Fitting an antibody to the helices and strands of an EthD domain protein

How do you grip a surface where greasy side chains sit right beside charged and polar ones? Covering the first kind is rewarding, while burying the second without a partner is costly. That is the problem posed by this site on a bacterial EthD domain-containing protein, and our binder is an antibody Fv. Every structure and outcome here comes from computation, with no experiment to confirm it.

The target sequence: MTVYRLTVLYGHPKDPKAFDEYYETVHLPLARKMEGFTGWTIGKCEPLVAGDVPPYYMVVGLYAETRERIEEILATPAGQAAVADVPNFATGGAWFTYHEEKVEVPLTLG

The starting antibody: VH: EVQLQESGAELMKPGASVKISCKATGYDFEFFFTEWIKQRPGHSLEWIGEILAILGLRYYNEKVKGKVTFTADASSNTAYMQLSSLTSEDSAVYYCARLQGGTFYWGQGTTLTVSS VL: DIELTQSPATLSVTPGDSVSLSCRASQSVGNYLHWYQQKSHESPRLLIKYANQLESGIPSRFSGSGSGTDFTLSINSVETEDFGVYFCQQNDALPLTFGGGTKLDIK

Predicted starting complex, target first:
Amino acid sequence: MTVYRLTVLYGHPKDPKAFDEYYETVHLPLARKMEGFTGWTIGKCEPLVAGDVPPYYMVVGLYAETRERIEEILATPAGQAAVADVPNFATGGAWFTYHEEKVEVPLTLG
Amino acid sequence: EVQLQESGAELMKPGASVKISCKATGYDFEFFFTEWIKQRPGHSLEWIGEILAILGLRYYNEKVKGKVTFTADASSNTAYMQLSSLTSEDSAVYYCARLQGGTFYWGQGTTLTVSS
Amino acid sequence: DIELTQSPATLSVTPGDSVSLSCRASQSVGNYLHWYQQKSHESPRLLIKYANQLESGIPSRFSGSGSGTDFTLSINSVETEDFGVYFCQQNDALPLTFGGGTKLDIK
């Protein structure tokens, strides 16, 4: 079983408190207007050892059945607005990559 | 200040290819769709397609299938449109535009004349 | 494709007249309908966004109304600088499409 994912990696921002506040109160409301993803995950990166700095600040996953479906969603007015907003908060940079994922063990949510 | 500056007028022979540039200033163009629009004399505007460089997204109008290729150079903040196998029907003004908030903010246009 | 049909094709008026230009979509576009003005040998200029929101710097004699499939651009007391071609554009769905335009001519 496979799924398709767009991964967004955010680098460490100049002001993490400002990043978090903007992302939650401004960016996410814009981005949530996008419809059609089969999954959407957001995770703050944690260090392997307490006190260390992980390579990235935050990771986002956007899932659909195909790359073409993800691209269709991003081409909508909501998708355009979401991508255009990234420079307003991603002061540590943002990286994007597409990949197909083989599901070895299904995610179980409790 | 947001500006789009297109390459200058082109006079081309049938069968050739041409690459029109669209240089953006005042914003990080790769996070915005760049639109390409054709206008032949006496005709309305025709949407050619769009590119979103940061995500590698290129969408072409079916009517231009095989005619047009979009590329971009992030280091120079420039988008490109290549037209191949030129004919007289490709003679037109070509606009690039920034898509923001669902609307277009236009470059000055590039006039392409294809004649023998 | 969403077809945008503009009427009339040409409208001849005297400065000072008030006019209305029509744009009809072949299916609902909600409020994702925008109006542009194009003068001879110039690139288009945005007038109205999202059916009824006046773009900054555009004179208040321009206004927009409508939603869904039927849209109107109104110009109260046309001035000599307003002559040119007006067209609508939708971005509800790909491919993005434009209307055929309405030419506003001096009578």

Numbering runs sequentially along each chain, rather than by an antibody scheme. Antibody residues are marked VH or VL, and unmarked ones belong to the target. The site combines a helical stretch, including Glu71 through Pro87, with the strand residues Leu6, Phe96 and Tyr98.

The first trial combines VH Asp28→Pro in CDR-H1 with VH Leu57→Ile in CDR-H2, and the variant is predicted to gain affinity. VH Asp28 has no lasting contact, whereas the proline rests against Pro87. The isoleucine keeps the leucine's contact with Glu71 and adds Leu74. Nearby, VH Leu55 picks up Leu74 and a hydrogen bond from its own backbone to Tyr98. Better nonpolar coverage may explain the gain, though neither change can claim it alone. Both enter the current lead.

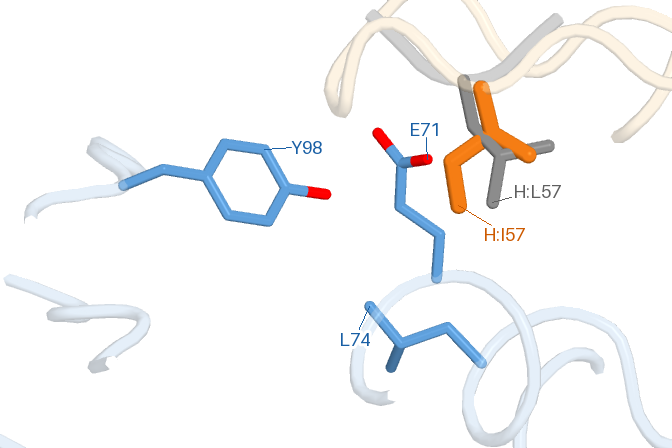
VH Leu57→Ile beside Glu71, Leu74 and Tyr98, with the old side chain in gray, the new in orange and target residues in blue. Here and below, any dashes link polar atoms that lie close in one sampled model; a bond that most other predictions lack is treated as absent in the text.

For VH Ile54→Phe with VH Gly102→His, predicted affinity declines sharply. In the lead, VH Ile54 lies against Phe96, and VH Gly102 in CDR-H3 grazes Gln80. The variant has no reliable docked arrangement to inspect. Either new ring might crowd the interface, and both are dropped.

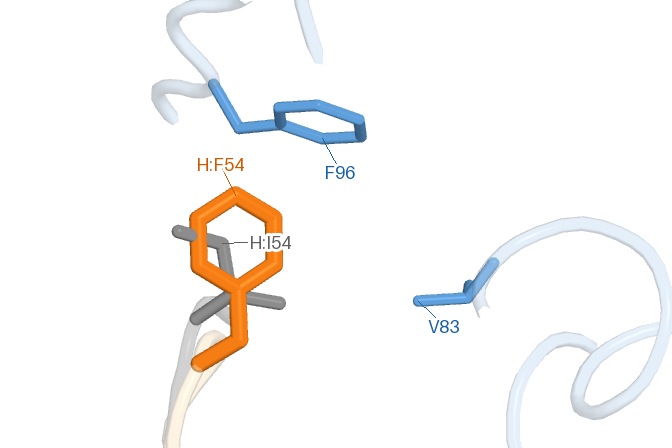
VH Ile54→Phe, shown with Val83 and Phe96.

The computed effect of VH Leu99→Ala on binding is favorable. This CDR-H3 leucine presses on Gln80, which the alanine hardly reaches. Removing bulk may give the polar glutamine room to settle, and in this design the backbone of VH Gly102 hydrogen-bonds to it. The alanine joins the current lead.

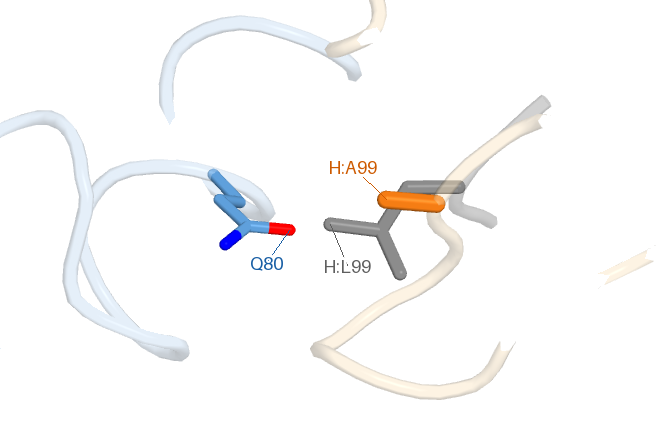
VH Leu99→Ala next to Gln80.

The model suggests that VL Tyr32→Leu leaves affinity about where it was. Both side chains sit against Pro77 from CDR-L1, so a nonpolar surface seems sufficient there, aromatic or not. The lead keeps its tyrosine.

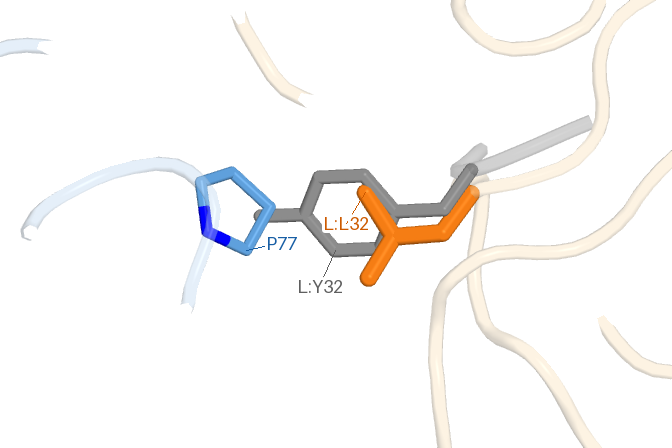
VL Tyr32→Leu against Pro77.

With VH Phe33→Arg and VH Gly102→Ser in place, the antibody is expected to bind far worse. The lead's phenylalanine covers Ala75 and Gln80, and its glycine supplies the backbone bond to Gln80. The variant cannot be placed with confidence. A charge may be a poor substitute for that ring, but the serine could also be responsible. Neither stays.

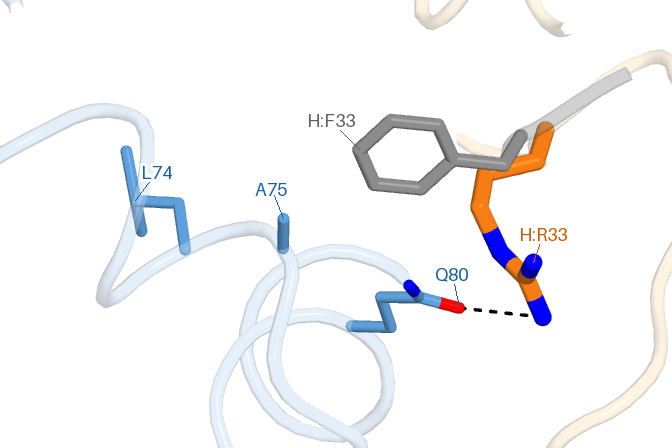
VH Phe33→Arg near Leu74, Ala75 and Gln80.

The mutant carrying VH Pro28→Asp and VH Ile54→Leu should, by prediction, bind much as the current lead does. The restored aspartate now touches Pro87 too, and leucine takes over the contact with Phe96. VH Leu55 gains side-chain packing on Tyr98 but loses its backbone bond there and its contact with Val83. These shifts may cancel, and the proline looks dispensable in this combination. The lead is unchanged.

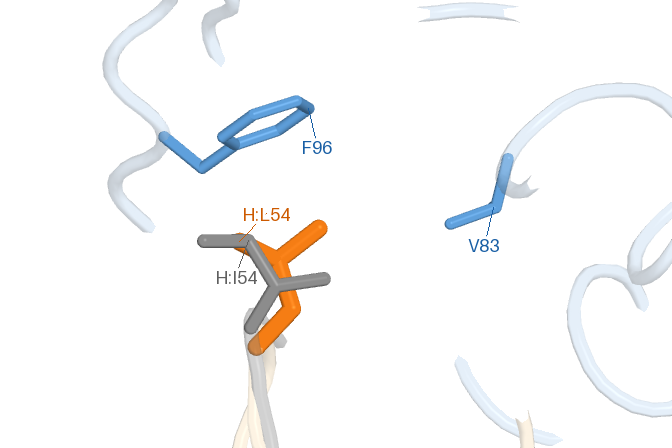
VH Ile54→Leu alongside Val83 and Phe96.

The variant with VH Phe33→His and VH Ala99→Asp is predicted to lose a great deal of affinity. VH Phe33 spans Ala75 and Gln80, with VH Ala99 at the glutamine's edge, and no dependable pose survives their replacement. A more polar ring and a potentially buried charge could each be costly. The pair is discarded.

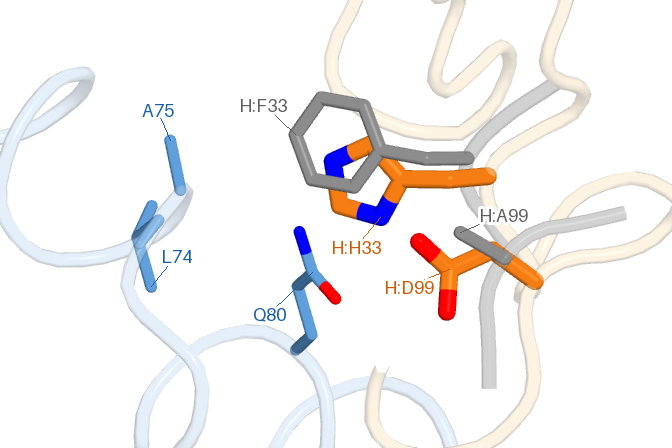
VH Phe33→His and VH Ala99→Asp, with Leu74, Ala75 and Gln80.

For VH Phe32→Tyr, computed affinity holds steady. Either ring leans on Ala84, and the added hydroxyl apparently neither helps nor hinders. Phenylalanine remains.

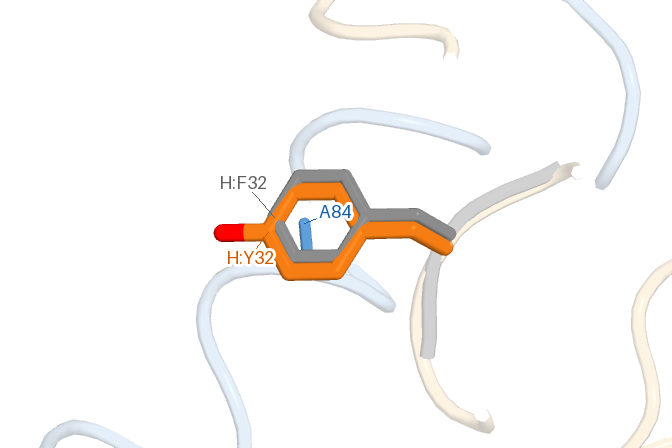
VH Phe32→Tyr beside Ala84.

The modelled effect of VH Phe31→Gln with VH Leu55→Val is strongly detrimental. VH Phe31 covers Val86, Pro87 and Phe96, while VH Leu55 reaches Leu6, Val83 and Phe96 and bonds through its backbone to Tyr98. The variant yields no trustworthy pose. Making one side chain polar and shortening the other probably undermines this shared hydrophobic patch, so the lead keeps both originals.

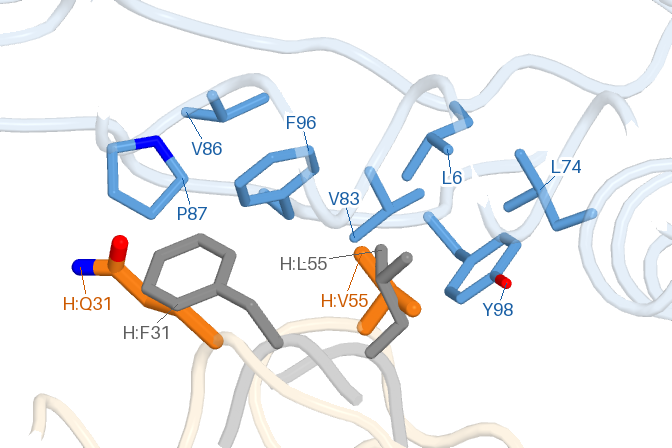
VH Leu55→Val and VH Phe31→Gln among Leu6, Leu74, Val83, Val86, Pro87, Phe96 and Tyr98.

The model suggests that VH Phe32→Tyr with VH Gly102→Pro leaves affinity lower than before. The tyrosine still meets Ala84, but the proline loses the bond to Gln80 and makes no consistent contact. Since the tyrosine alone is neutral, suspicion falls on proline, whose ring adds bulk and restricts the backbone. Neither change is kept.

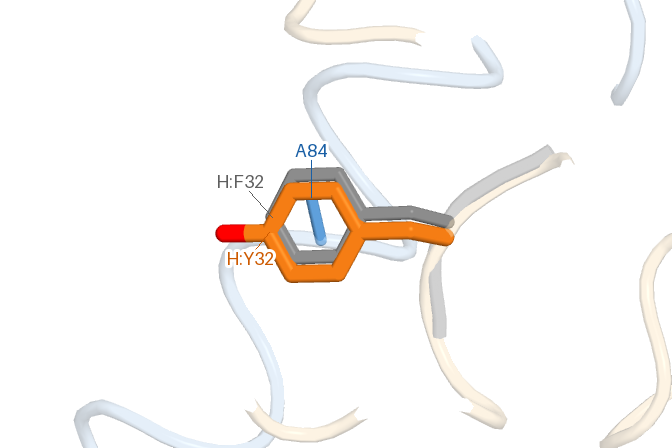
VH Phe32→Tyr and its target neighbor Ala84.

With VH Gly101→Ala and VL Asn91→Ala, the antibody is expected to bind better. VH Gly101 only skims Pro77 and Gln80, whereas the alanine settles onto Pro77. In CDR-L3, VL position 91 just brushes Pro77 before and after. A methyl group against a proline ring is a plausible source of the gain, though removing the asparagine's polar amide may contribute. Both changes pass into the current lead.

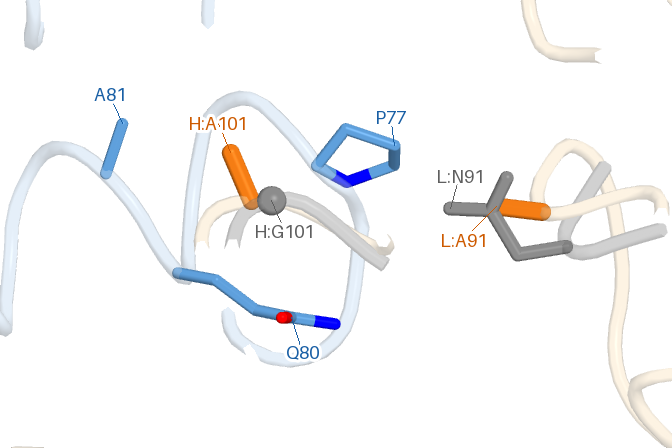
VH Gly101→Ala and VL Asn91→Ala around Pro77, Gln80 and Ala81.

The mutant with VH Gln100→Asp and VL Tyr32→Leu is predicted to bind about as avidly as the current lead. VH position 100 makes only glancing contact with Gln80 either way, which may be why a charge is tolerated. The leucine again covers Pro77. The lead stays as it is.

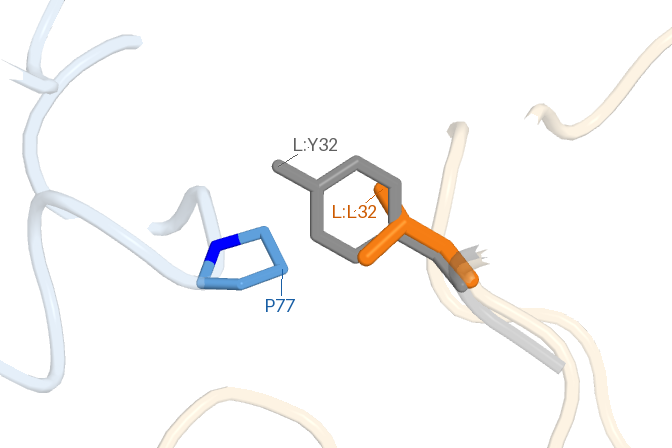
VL Tyr32→Leu at Pro77.

Tried alone on this lead, VL Tyr32→Leu is predicted to keep affinity about the same. The Pro77 contact persists, and the result suggests that the aspartate in the previous trial has little effect of its own. Tyrosine is retained.

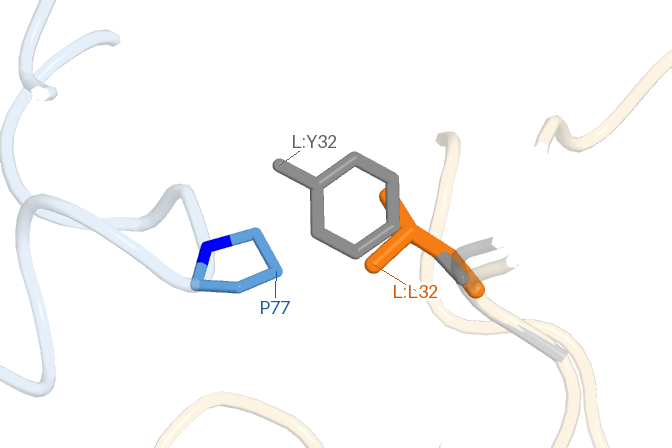
VL Tyr32→Leu facing Pro77.

For VH Phe33→His with VH Leu55→Lys, computed affinity falls steeply. The changes replace the ring over Ala75 and Gln80 and the leucine among Leu6, Val83 and Phe96, and no credible pose results. Lysine's charge would be hard to accommodate among those nonpolar neighbors, although the histidine may share the blame. Both are set aside.

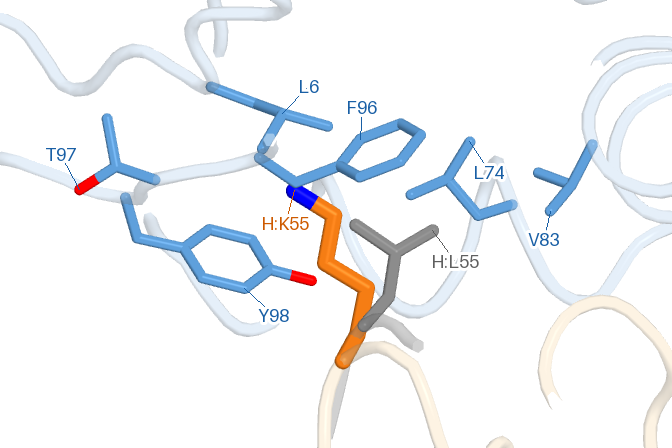
VH Leu55→Lys, laid onto the earlier design's pose, with Leu6, Leu74, Val83, Phe96, Thr97 and Tyr98.

The predicted effect of VH Gly102→Gln is detrimental. Glutamine keeps the backbone bond to Gln80, packs against Pro77 and Gln80, and adds a hydrogen bond to the backbone of Ala75, so the contacts do not explain the decline. Every replacement tried here accompanies a loss, suggesting that the loop needs glycine's small size or flexibility. Glycine stays.

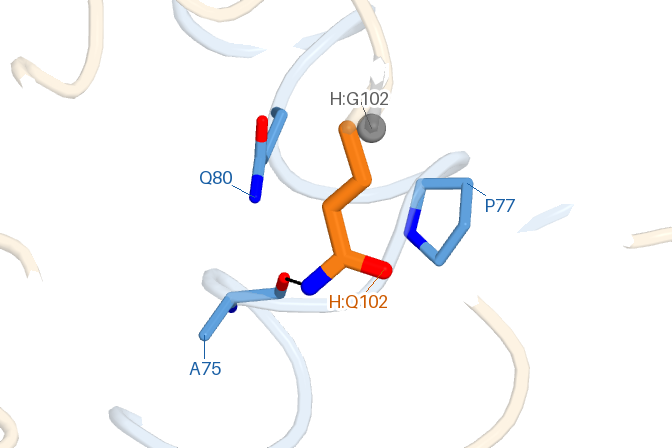
VH Gly102→Gln with Ala75, Pro77 and Gln80.

The best design overall carries VH Pro28, VH Ile57, VH Ala99, VH Ala101 and VL Ala91. It is predicted to bind far better than the start, with a confidently modelled interface.

Its sequence: VH: EVQLQESGAELMKPGASVKISCKATGYPFEFFFTEWIKQRPGHSLEWIGEILAILGIRYYNEKVKGKVTFTADASSNTAYMQLSSLTSEDSAVYYCARAQAGTFYWGQGTTLTVSS VL: DIELTQSPATLSVTPGDSVSLSCRASQSVGNYLHWYQQKSHESPRLLIKYANQLESGIPSRFSGSGSGTDFTLSINSVETEDFGVYFCQQADALPLTFGGGTKLDIK

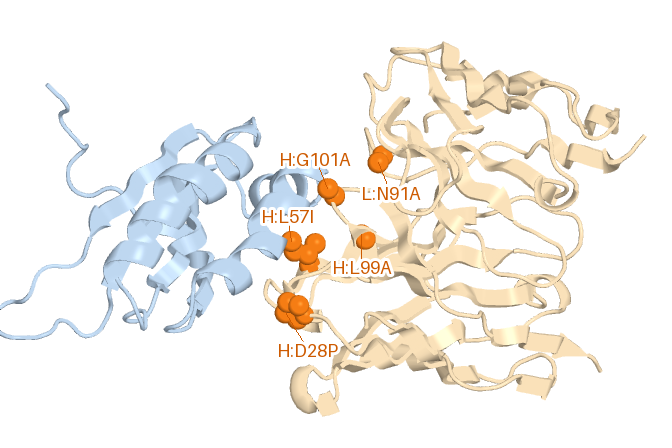
The whole final complex, with the target in pale blue, the antibody in pale orange and side chains that differ from the start as orange spheres.

So what does this target want? The predictions favor hydrophobic coverage from the first two VH loops. VH Phe31 and VH Leu55 share the patch around Val83 and Phe96, supported by VH Leu52 and an aliphatic residue at VH 54. VH Phe33 covers Ala75 and Gln80, and VH Ile57 meets Glu71 and Leu74. VH Tyr59, never varied, hydrogen-bonds to the backbone of Glu71 and Glu72.

Around Pro77 and Gln80, the predictions favor small residues: alanine at VH 99, glycine at VH 102, and the alanine pair at VH 101 and VL 91. There is latitude for phenylalanine or tyrosine at VH 32, and tyrosine or leucine at VL 32. They disfavor enlarging VH 102, even for extra contacts. Polar or charged replacements at VH 31, 33 and 55 also look worth avoiding, with the caveat that each is tested only alongside another change.